Researcher: How can a nanobody grip a surface where exposed hydrophobic side chains lie among histidines and charges of both signs? It has to cover the greasy parts without stranding polar groups. Our site is on a Ricin B lectin domain-containing protein from Kibdelosporangium.

The target sequence is: MRRRILAVTALLLLSLTSTAKADPPSPPTGLAYQGRVAHCATKAGEGLFHQVFVQSCTMQGTNANQYWMLYMLHAPDIYQIRNDRGDGTGRCMEVQDASQKDGAGIRAEPCDPRKFNQMWRVNVYEWQPWAYVAVHSGKCLAYNPSGTVWAIQSTCTSSTRWDPIALRP

The starting nanobody is: QVQLVESGGGLVQAGGSLRLSCAASGSISSIYIMGWYRQAPGKERELVAAIILSSGYLYYADSVKGRFTISRDNAKNTVYLQMNSLKPEDTAVYYCAAFPSDRNGFYWGQGTQVTVSS

The predicted pose of the binder on its target:
Amino acid sequence: MRRRILAVTALLLLSLTSTAKADPPSPPTGLAYQGRVAHCATKAGEGLFHQVFVQSCTMQGTNANQYWMLYMLHAPDIYQIRNDRGDGTGRCMEVQDASQKDGAGIRAEPCDPRKFNQMWRVNVYEWQPWAYVAVHSGKCLAYNPSGTVWAIQSTCTSSTRWDPIALRP
Amino acid sequence: QVQLVESGGGLVQAGGSLRLSCAASGSISSIYIMGWYRQAPGKERELVAAIILSSGYLYYADSVKGRFTISRDNAKNTVYLQMNSLKPEDTAVYYCAAFPSDRNGFYWGQGTQVTVSS
């Protein structure tokens, strides 16, 4: 009995941590809209309800609010996007109010693996830039440079893509 | 291409039950999430229930927990929504959606009307 339970637990843990073939992305990175170093996803402070906005990437890696990491929830490609430098303590990107609309804002909220509006599909084996698709709505993480500074969800296009980029000297 | 065909909608009295079906056809090998959405007149479409096919994970909106059950028939790529203890506020057009691995965004069905009379 204990061997079967341990084997099942080990198999489940291996499945949850991804297979060797589906390795997670690089360590915590910046998230640059269309690969542009002027456009990093950035978590705001509590006074702005931890909304995600876009500003110039701090390439020295000194802005902890610009670090994002994918934590797999469901194999092979469903993740939480966590404001995190690798210790697993950060907040997760969430579409505000689980909205189905274009233009809905993105907040970093306490991570909850049961919330569909914190689940994002990312195909990390495709060429960058990647689409970050909100599972609950089918819409993409996006940013309108001619609009407000806020990250939003929007209907997916060839433009609604982001590059994970190194933020270290 | 994926085609989604809903069935099972109709008129039912409050407290009654309906079972919706959604059959997926076409390039279905890439589908790994299916869900039910609903839209009442004048309201935003909302997610009702979903299943992640690879893990078996089930999601339900708070407004339907304990009353609705999503399930699948693996052999037929069909998902069902069993709706029990129906209330007038469940009245809406119900849409099936499928999330394939080979594109971004959903495939949508045509919708089926559910009307719950008091």
């Amino acid at each position: 009995m204990r061997r079967r339970i341990l084997a099942v637990t080990a198999l489940l843990l291996l499945s949850l941590t991804s297979t060797a073939k589906a390795d997670p992305p690089s360590p915590p990175t910046g998230l640059a809209y269309q690969g542009r170093v002027a456009h990093c996803a950035t978590k705001a402070g509590e006074g702005l309800f931890h909304q995600v906005f876009v500003q110039s990437c701090t390439m020295q890696g000194t802005n902890a609010n610009q670090y994002w990491m994918l934590y797999m929830l469901h194999a092979p490609d469903i993740y939480q996007i966590r404001n995190d430098r690798g210790d697993g303590t950060g907040r997760c990107m969430e579409v505000q109010d689980a909205s189905q609309k274009d233009g809905a804002g993105i907040r970093a909220e306490p991570c909850d693996p049961r919330k569909f509006n914190q689940m994002w599909r990312v195909n990390v084996y495709e060429w960058q830039p990647w689409a970050y698709v909100a599972v609950h709505s089918g819409k993409c993480l996006a940013y309108n440079p001619s609009g407000t500074v806020w990250a939003i969800q929007s209907t997916c296009t060839s433009s609604t893509r982001w590059d994970p980029i190194a933020l270290r000297p | 291409q994926v085609q989604l065909v809903e069935s099972g909608g109709g008129l039912v009295q409050a407290g009654g039950s309906l079972r919706l079906s959604c059959a997926a056809s076409g390039s279905i090998s890439s589908i790994y999430i299916m869900g039910w959405y609903r839209q009442a007149p004048g309201k935003e479409r909302e997610l009702v229930a979903a299943i992640i096919l690879s893990s078996g994970y089930l999601y339900y909106a708070d407004s339907v927990k304990g009353r609705f059950t999503i399930s699948r028939d693996n052999a037929k790529n069909t998902v069902y929504l069993q709706m029990n203890s129906l209330k007038p506020e469940d009245t809406a057009v119900y849409y099936c959606a499928a999330f394939p691995s080979d594109r971004n965004g959903f495939y949508w069905g045509q919708g089926t009307q559910v009307t719950v009379s008091s």

Modeller: All the structures and outcomes here are computed, with each predicted complex judged at its interface, and none is measured. Numbering runs sequentially along each chain, without an antibody scheme.

At the start, the binder's CDR1 lies by target D77 and I78, and its CDR2 covers target H74, F116 and M119. CDR3 runs from target R121 past V133 and V135 to G138, while the framework reaches target Q100, K101 and H136. Each round makes replacements in the binder and is compared with the incumbent, the best design so far.

Researcher: What does F106I do in CDR3?

Modeller: It scores far below the starting design. F106 rests against target H136, S137 and G138, whereas the isoleucine variant has no reliable predicted pose. A flat ring may suit that stretch better than a branched chain, though there are no new contacts to check this against.

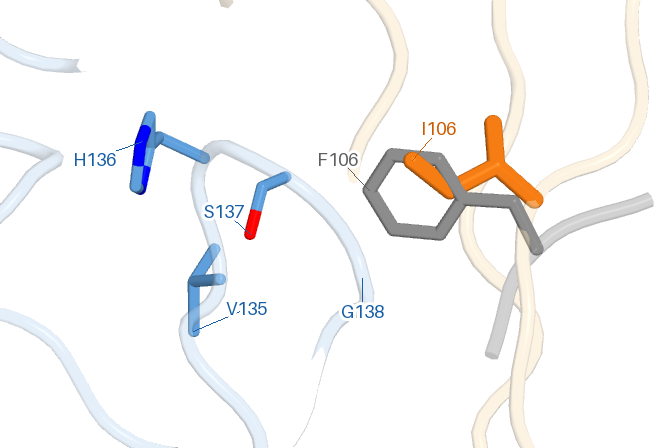
Binder F106I is shown near target H136, S137 and G138, with the old side chain gray, the new one orange and target residues blue. In every panel, a dashed line is a polar contact in that particular model; a bond that most other predictions lack is treated as absent in the text.

Researcher: And S55R, in CDR2?

Modeller: That brings a large predicted loss. The serine donates or accepts a hydrogen bond at target H74, and with arginine the binder cannot be placed with confidence. Perhaps a long, charged chain is too much for a spot that a small polar group fills.

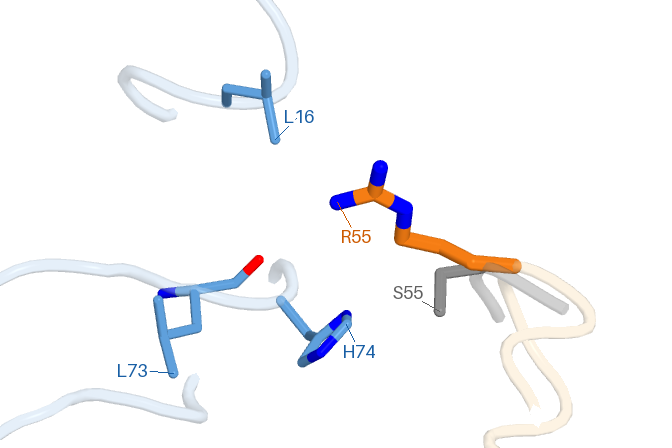
Binder S55R is shown near target L73 and H74, with the variant laid onto the earlier design's pose.

Researcher: How does Y57F fare, also in CDR2?

Modeller: It scores above the start and becomes the incumbent. The tyrosine lies against target H74, F116 and M119 and hydrogen-bonds to the backbone of R114. Phenylalanine gives up that bond but keeps the packing and extends it to R114, so the ring seems to matter more than the hydroxyl.

Elsewhere, binder F99 gains a backbone hydrogen bond to target R121, binder R103 loses its own, and binder Y32 stops packing against target D77. The cause of the gain may therefore not be local.

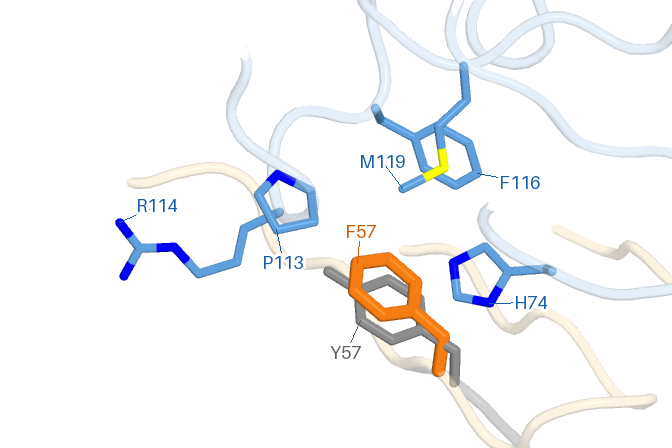
Binder Y57F is shown among target H74, R114, F116 and M119.

Researcher: With F57 in place, what about F106W?

Modeller: The variant falls far below the incumbent. Tryptophan makes a hydrogen bond to the backbone of target V135 but loses phenylalanine's packing on S137 and G138. Although binder N104 gains a hydrogen bond to target R121, binder F99 loses its backbone bond there, and binder Y32 and I33 come away from target P76 and V135, respectively. Taken with the isoleucine result, this suggests a site particular about shape, where being aromatic is not enough.

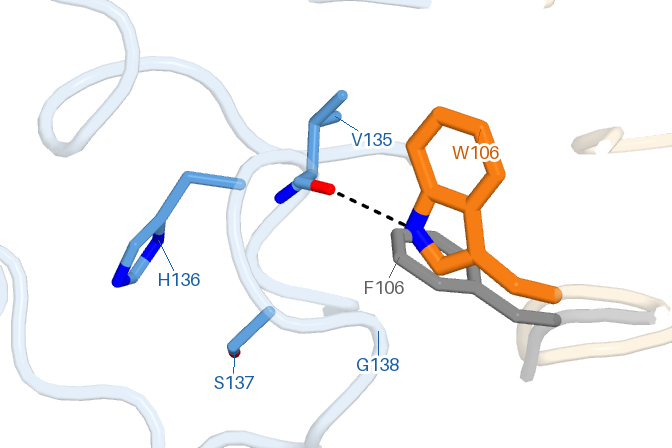
Binder F106W is shown beside target V135, H136, S137 and G138.

Researcher: Suppose I33V in CDR1 comes together with F99L and S101R in CDR3.

Modeller: The set gives a predicted gain, and all three replacements pass into the new incumbent. Binder S101 only grazes target D77 and R121, while arginine reaches D77 for a salt bridge. It also packs against R121 and bonds to it through the backbone, at the price of bringing like charges close.

Binder L99 sits on target V135 and G138, where phenylalanine covers R121, V133 and V135 and makes a backbone bond to R121. Binder V33 just brushes target F116 and V135, giving up isoleucine's packing on I78 and V135. Binder Y32 also loses its contact with target P76 and its hydrogen bond to D77. The salt bridge is an appealing explanation, but this round cannot apportion credit.

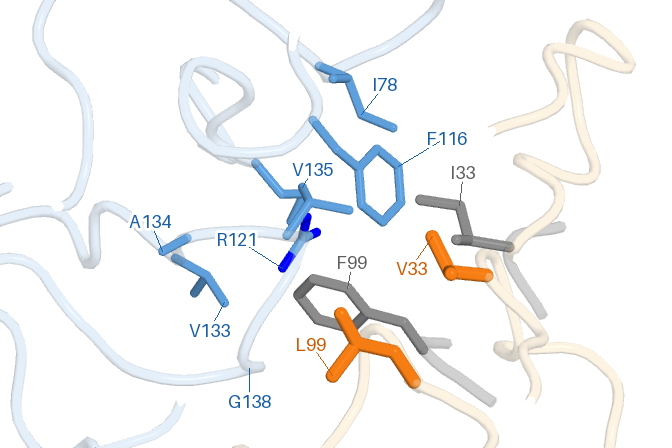
Binder F99L and I33V are shown with target I78, F116, R121, V133, V135 and G138.

Researcher: What happens with S55N?

Modeller: It scores about level with the incumbent, so serine stays. Asparagine keeps the hydrogen bond to target H74 without serine's packing there. Binder V33 settles against target F116, and binder F57 slips off target R114. Given the arginine result, position 55 appears to accept a compact, neutral partner for the histidine.

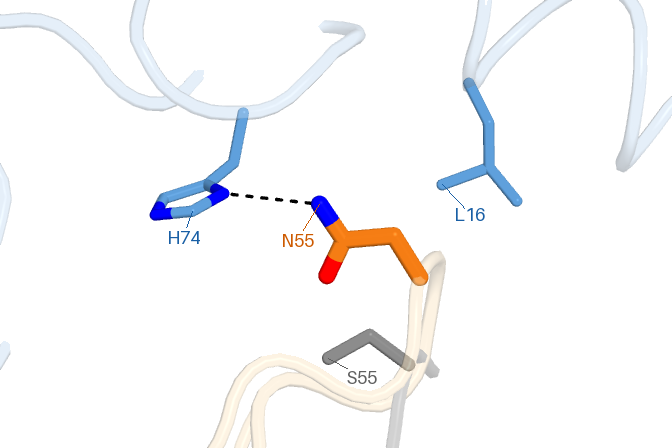
Binder S55N is shown with target L16 and H74.

Researcher: And R101Y?

Modeller: There is a predicted loss. Tyrosine retains the backbone hydrogen bond to target R121, but the packing on that residue and the salt bridge to target D77 both go. The like-charge approach disappears too, so I infer that arginine's favorable contacts outweigh that repulsion.

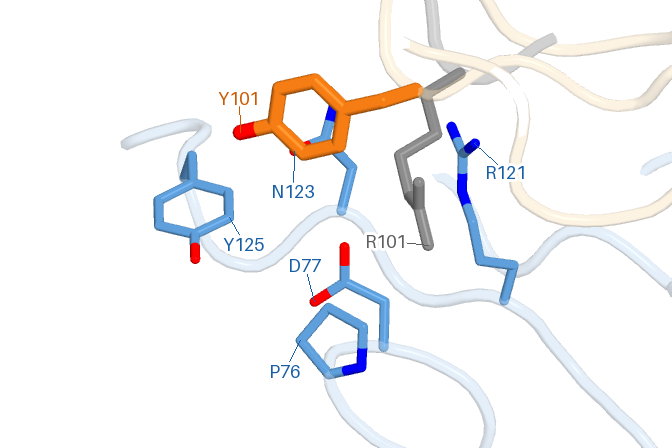
Binder R101Y is shown near target P76, D77, R121 and N123.

Researcher: Back in CDR2, how does F57L compare?

Modeller: It scores far below the incumbent. Phenylalanine spans target H74, R114 and M119, while leucine reaches only H74. Binder I52 picks up contact with M119, apparently without making up the difference. Leucine is hydrophobic but probably lacks the reach and breadth this patch needs.

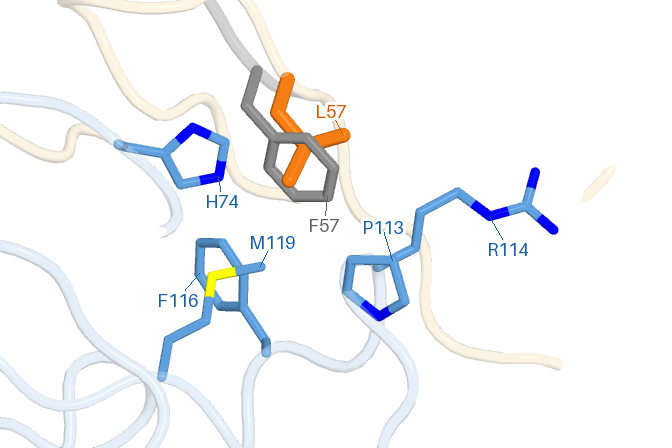
Binder F57L is shown among target H74, R114, F116 and M119.

Researcher: What comes of A50T, in the same loop?

Modeller: The predicted loss is large. Both alanine and threonine touch target F116, but in the variant binder I52 loses its contact with that ring, and binder R101 loses its salt bridge to target D77. The added bulk may nudge the binder out of register, with effects well beyond position 50.

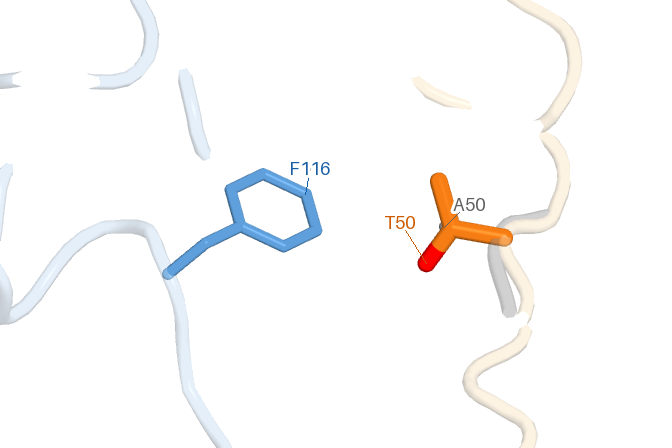
Binder A50T is shown beside target F116, with the old binder laid onto the new pose.

Researcher: What does F57M give?

Modeller: A score below the incumbent's, though the drop is smaller than with leucine. Methionine meets target H74, R114 and M119 just as phenylalanine does, so the contacts alone do not explain the loss. Its length may restore the reach, while a rigid ring offers a broader face and has less flexibility to give up.

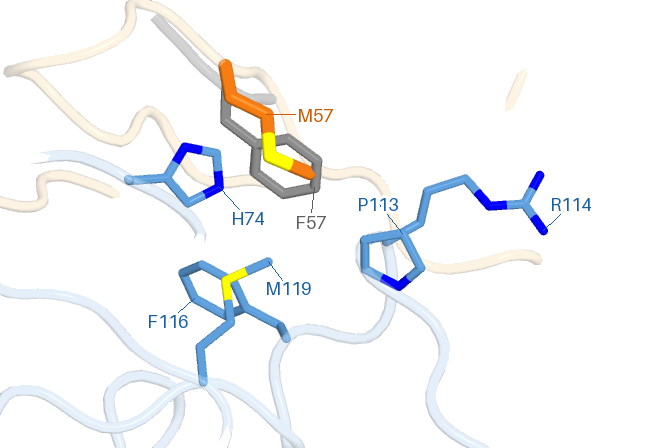
Binder F57M is shown among target H74, R114, F116 and M119.

Researcher: What if L99F restores the original residue in CDR3?

Modeller: The reversal produces a predicted loss. Leucine lies against target V135 and G138, whereas phenylalanine lies against V133 and V135. This isolates one member of the earlier trio and supports leucine in this background. Its shape presumably fits better, though these contacts say little about why.

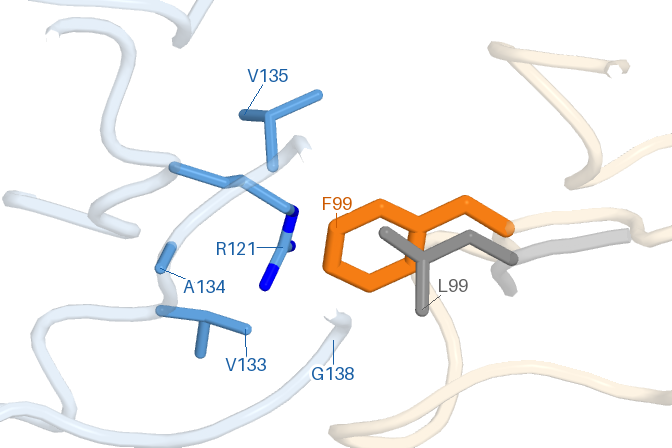
Binder L99F is shown near target V133, V135 and G138.

Researcher: How about S55L, Y59E and R101E together?

Modeller: They score far below the incumbent, and no trustworthy pose emerges. Leucine cannot make serine's hydrogen bond to target H74. Glutamate at binder position 59 puts a charge where tyrosine covers target F116, and at position 101 it swaps the partner of target D77 for a like charge. Any of these could hurt, and none can be singled out.

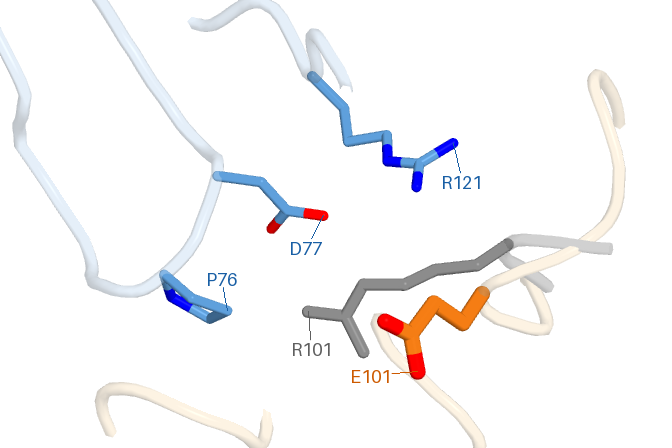
Binder R101E is shown near target P76, D77 and R121, with the variant laid onto the earlier design's pose.

Researcher: And L99I?

Modeller: That is a large predicted loss. Isoleucine hardly reaches target V135 and misses G138, both of which leucine contacts, although binder V33 gains packing on target F116. The two side chains are isomers, so shape is the likely cause: isoleucine branches next to the backbone, while leucine carries its fork farther out.

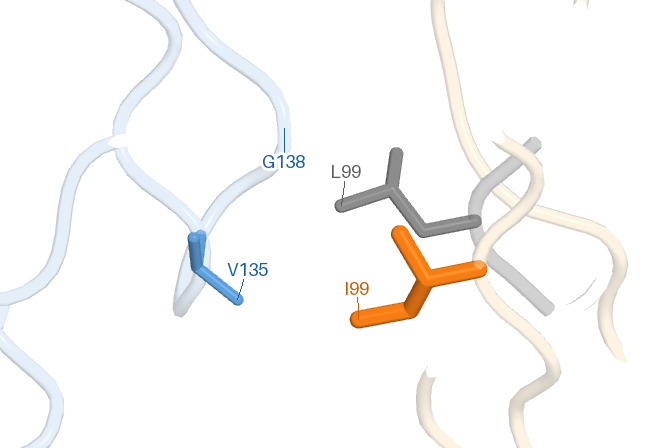
Binder L99I is shown beside target V135 and G138.

Researcher: In CDR1, what is the effect of Y32S?

Modeller: It scores above the incumbent and takes its place. The tyrosine leans on target I78 and R121, whereas serine hydrogen-bonds to D77 and R121. A small hydroxyl-bearing side chain seems well suited to sit by these opposite charges. Binder L47 also gains packing on target H136, and binder L99 shifts from target V135 to R121 and V133, so some of the gain may come from resettling.

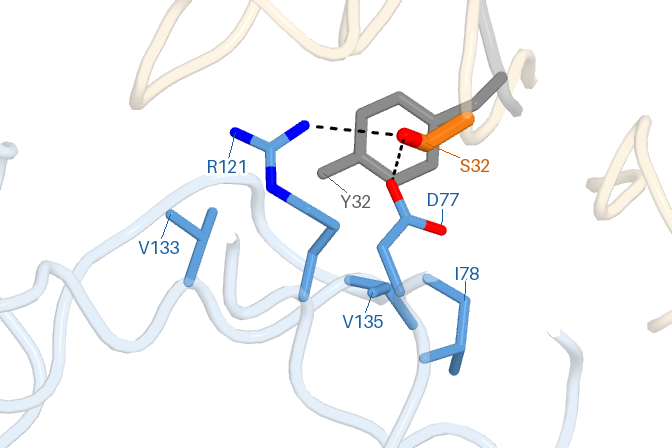
Binder Y32S is shown near target D77, I78 and R121.

Researcher: With S32 present, how does F57Y do?

Modeller: There is essentially no predicted change, and the incumbent keeps phenylalanine. Both rings cover target H74, F116 and M119, and tyrosine trades packing on R114 for a hydrogen bond to its backbone. Phenylalanine's earlier advantage thus seems to depend on the background, and the steadier lesson is the aromatic ring.

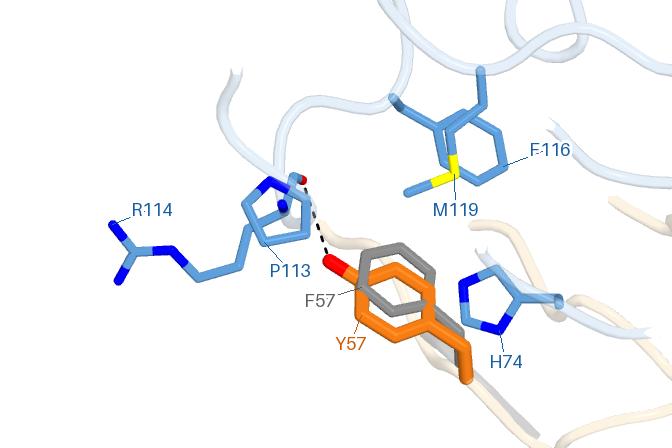
Binder F57Y is shown among target H74, R114, F116 and M119.

Researcher: Which design comes out best overall?

Modeller: The one carrying Y32S, I33V, Y57F, F99L and S101R. It scores far above the start and has a confidently predicted interface, though whether it really binds is unknown.

Its sequence is: QVQLVESGGGLVQAGGSLRLSCAASGSISSISVMGWYRQAPGKERELVAAIILSSGFLYYADSVKGRFTISRDNAKNTVYLQMNSLKPEDTAVYYCAALPRDRNGFYWGQGTQVTVSS

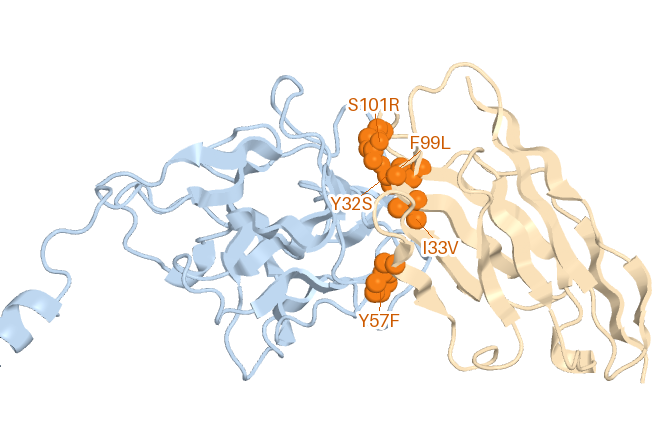
The whole final complex is shown with the target pale blue, the binder pale orange and the side chains that differ from the start as orange spheres.

Researcher: So what does this target want from a binder?

Modeller: At target D77 and R121, the predictions favor serine at binder position 32 and arginine at 101, for hydrogen bonds and a salt bridge. Over target H74, R114, F116 and M119, they favor phenylalanine or tyrosine at binder 57, with serine or asparagine at 55 bonding to H74 and a small alanine at 50 against F116. In CDR3, they favor leucine at 99 near target R121 and V133, and phenylalanine at 106 against target S137 and G138.

Binder Y37, E44, L47, I52, S54, P100, R103 and N104 also support the modelled interface but are never varied, and V33 and Y59 are not tested in isolation.

The predictions argue against threonine at binder 50, arginine at 55, leucine or methionine at 57, isoleucine or phenylalanine at 99, tyrosine at 101, and isoleucine or tryptophan at 106. On the hydrophobic patches, they favor matching the shape closely, since side chains of similar chemistry can fare very differently.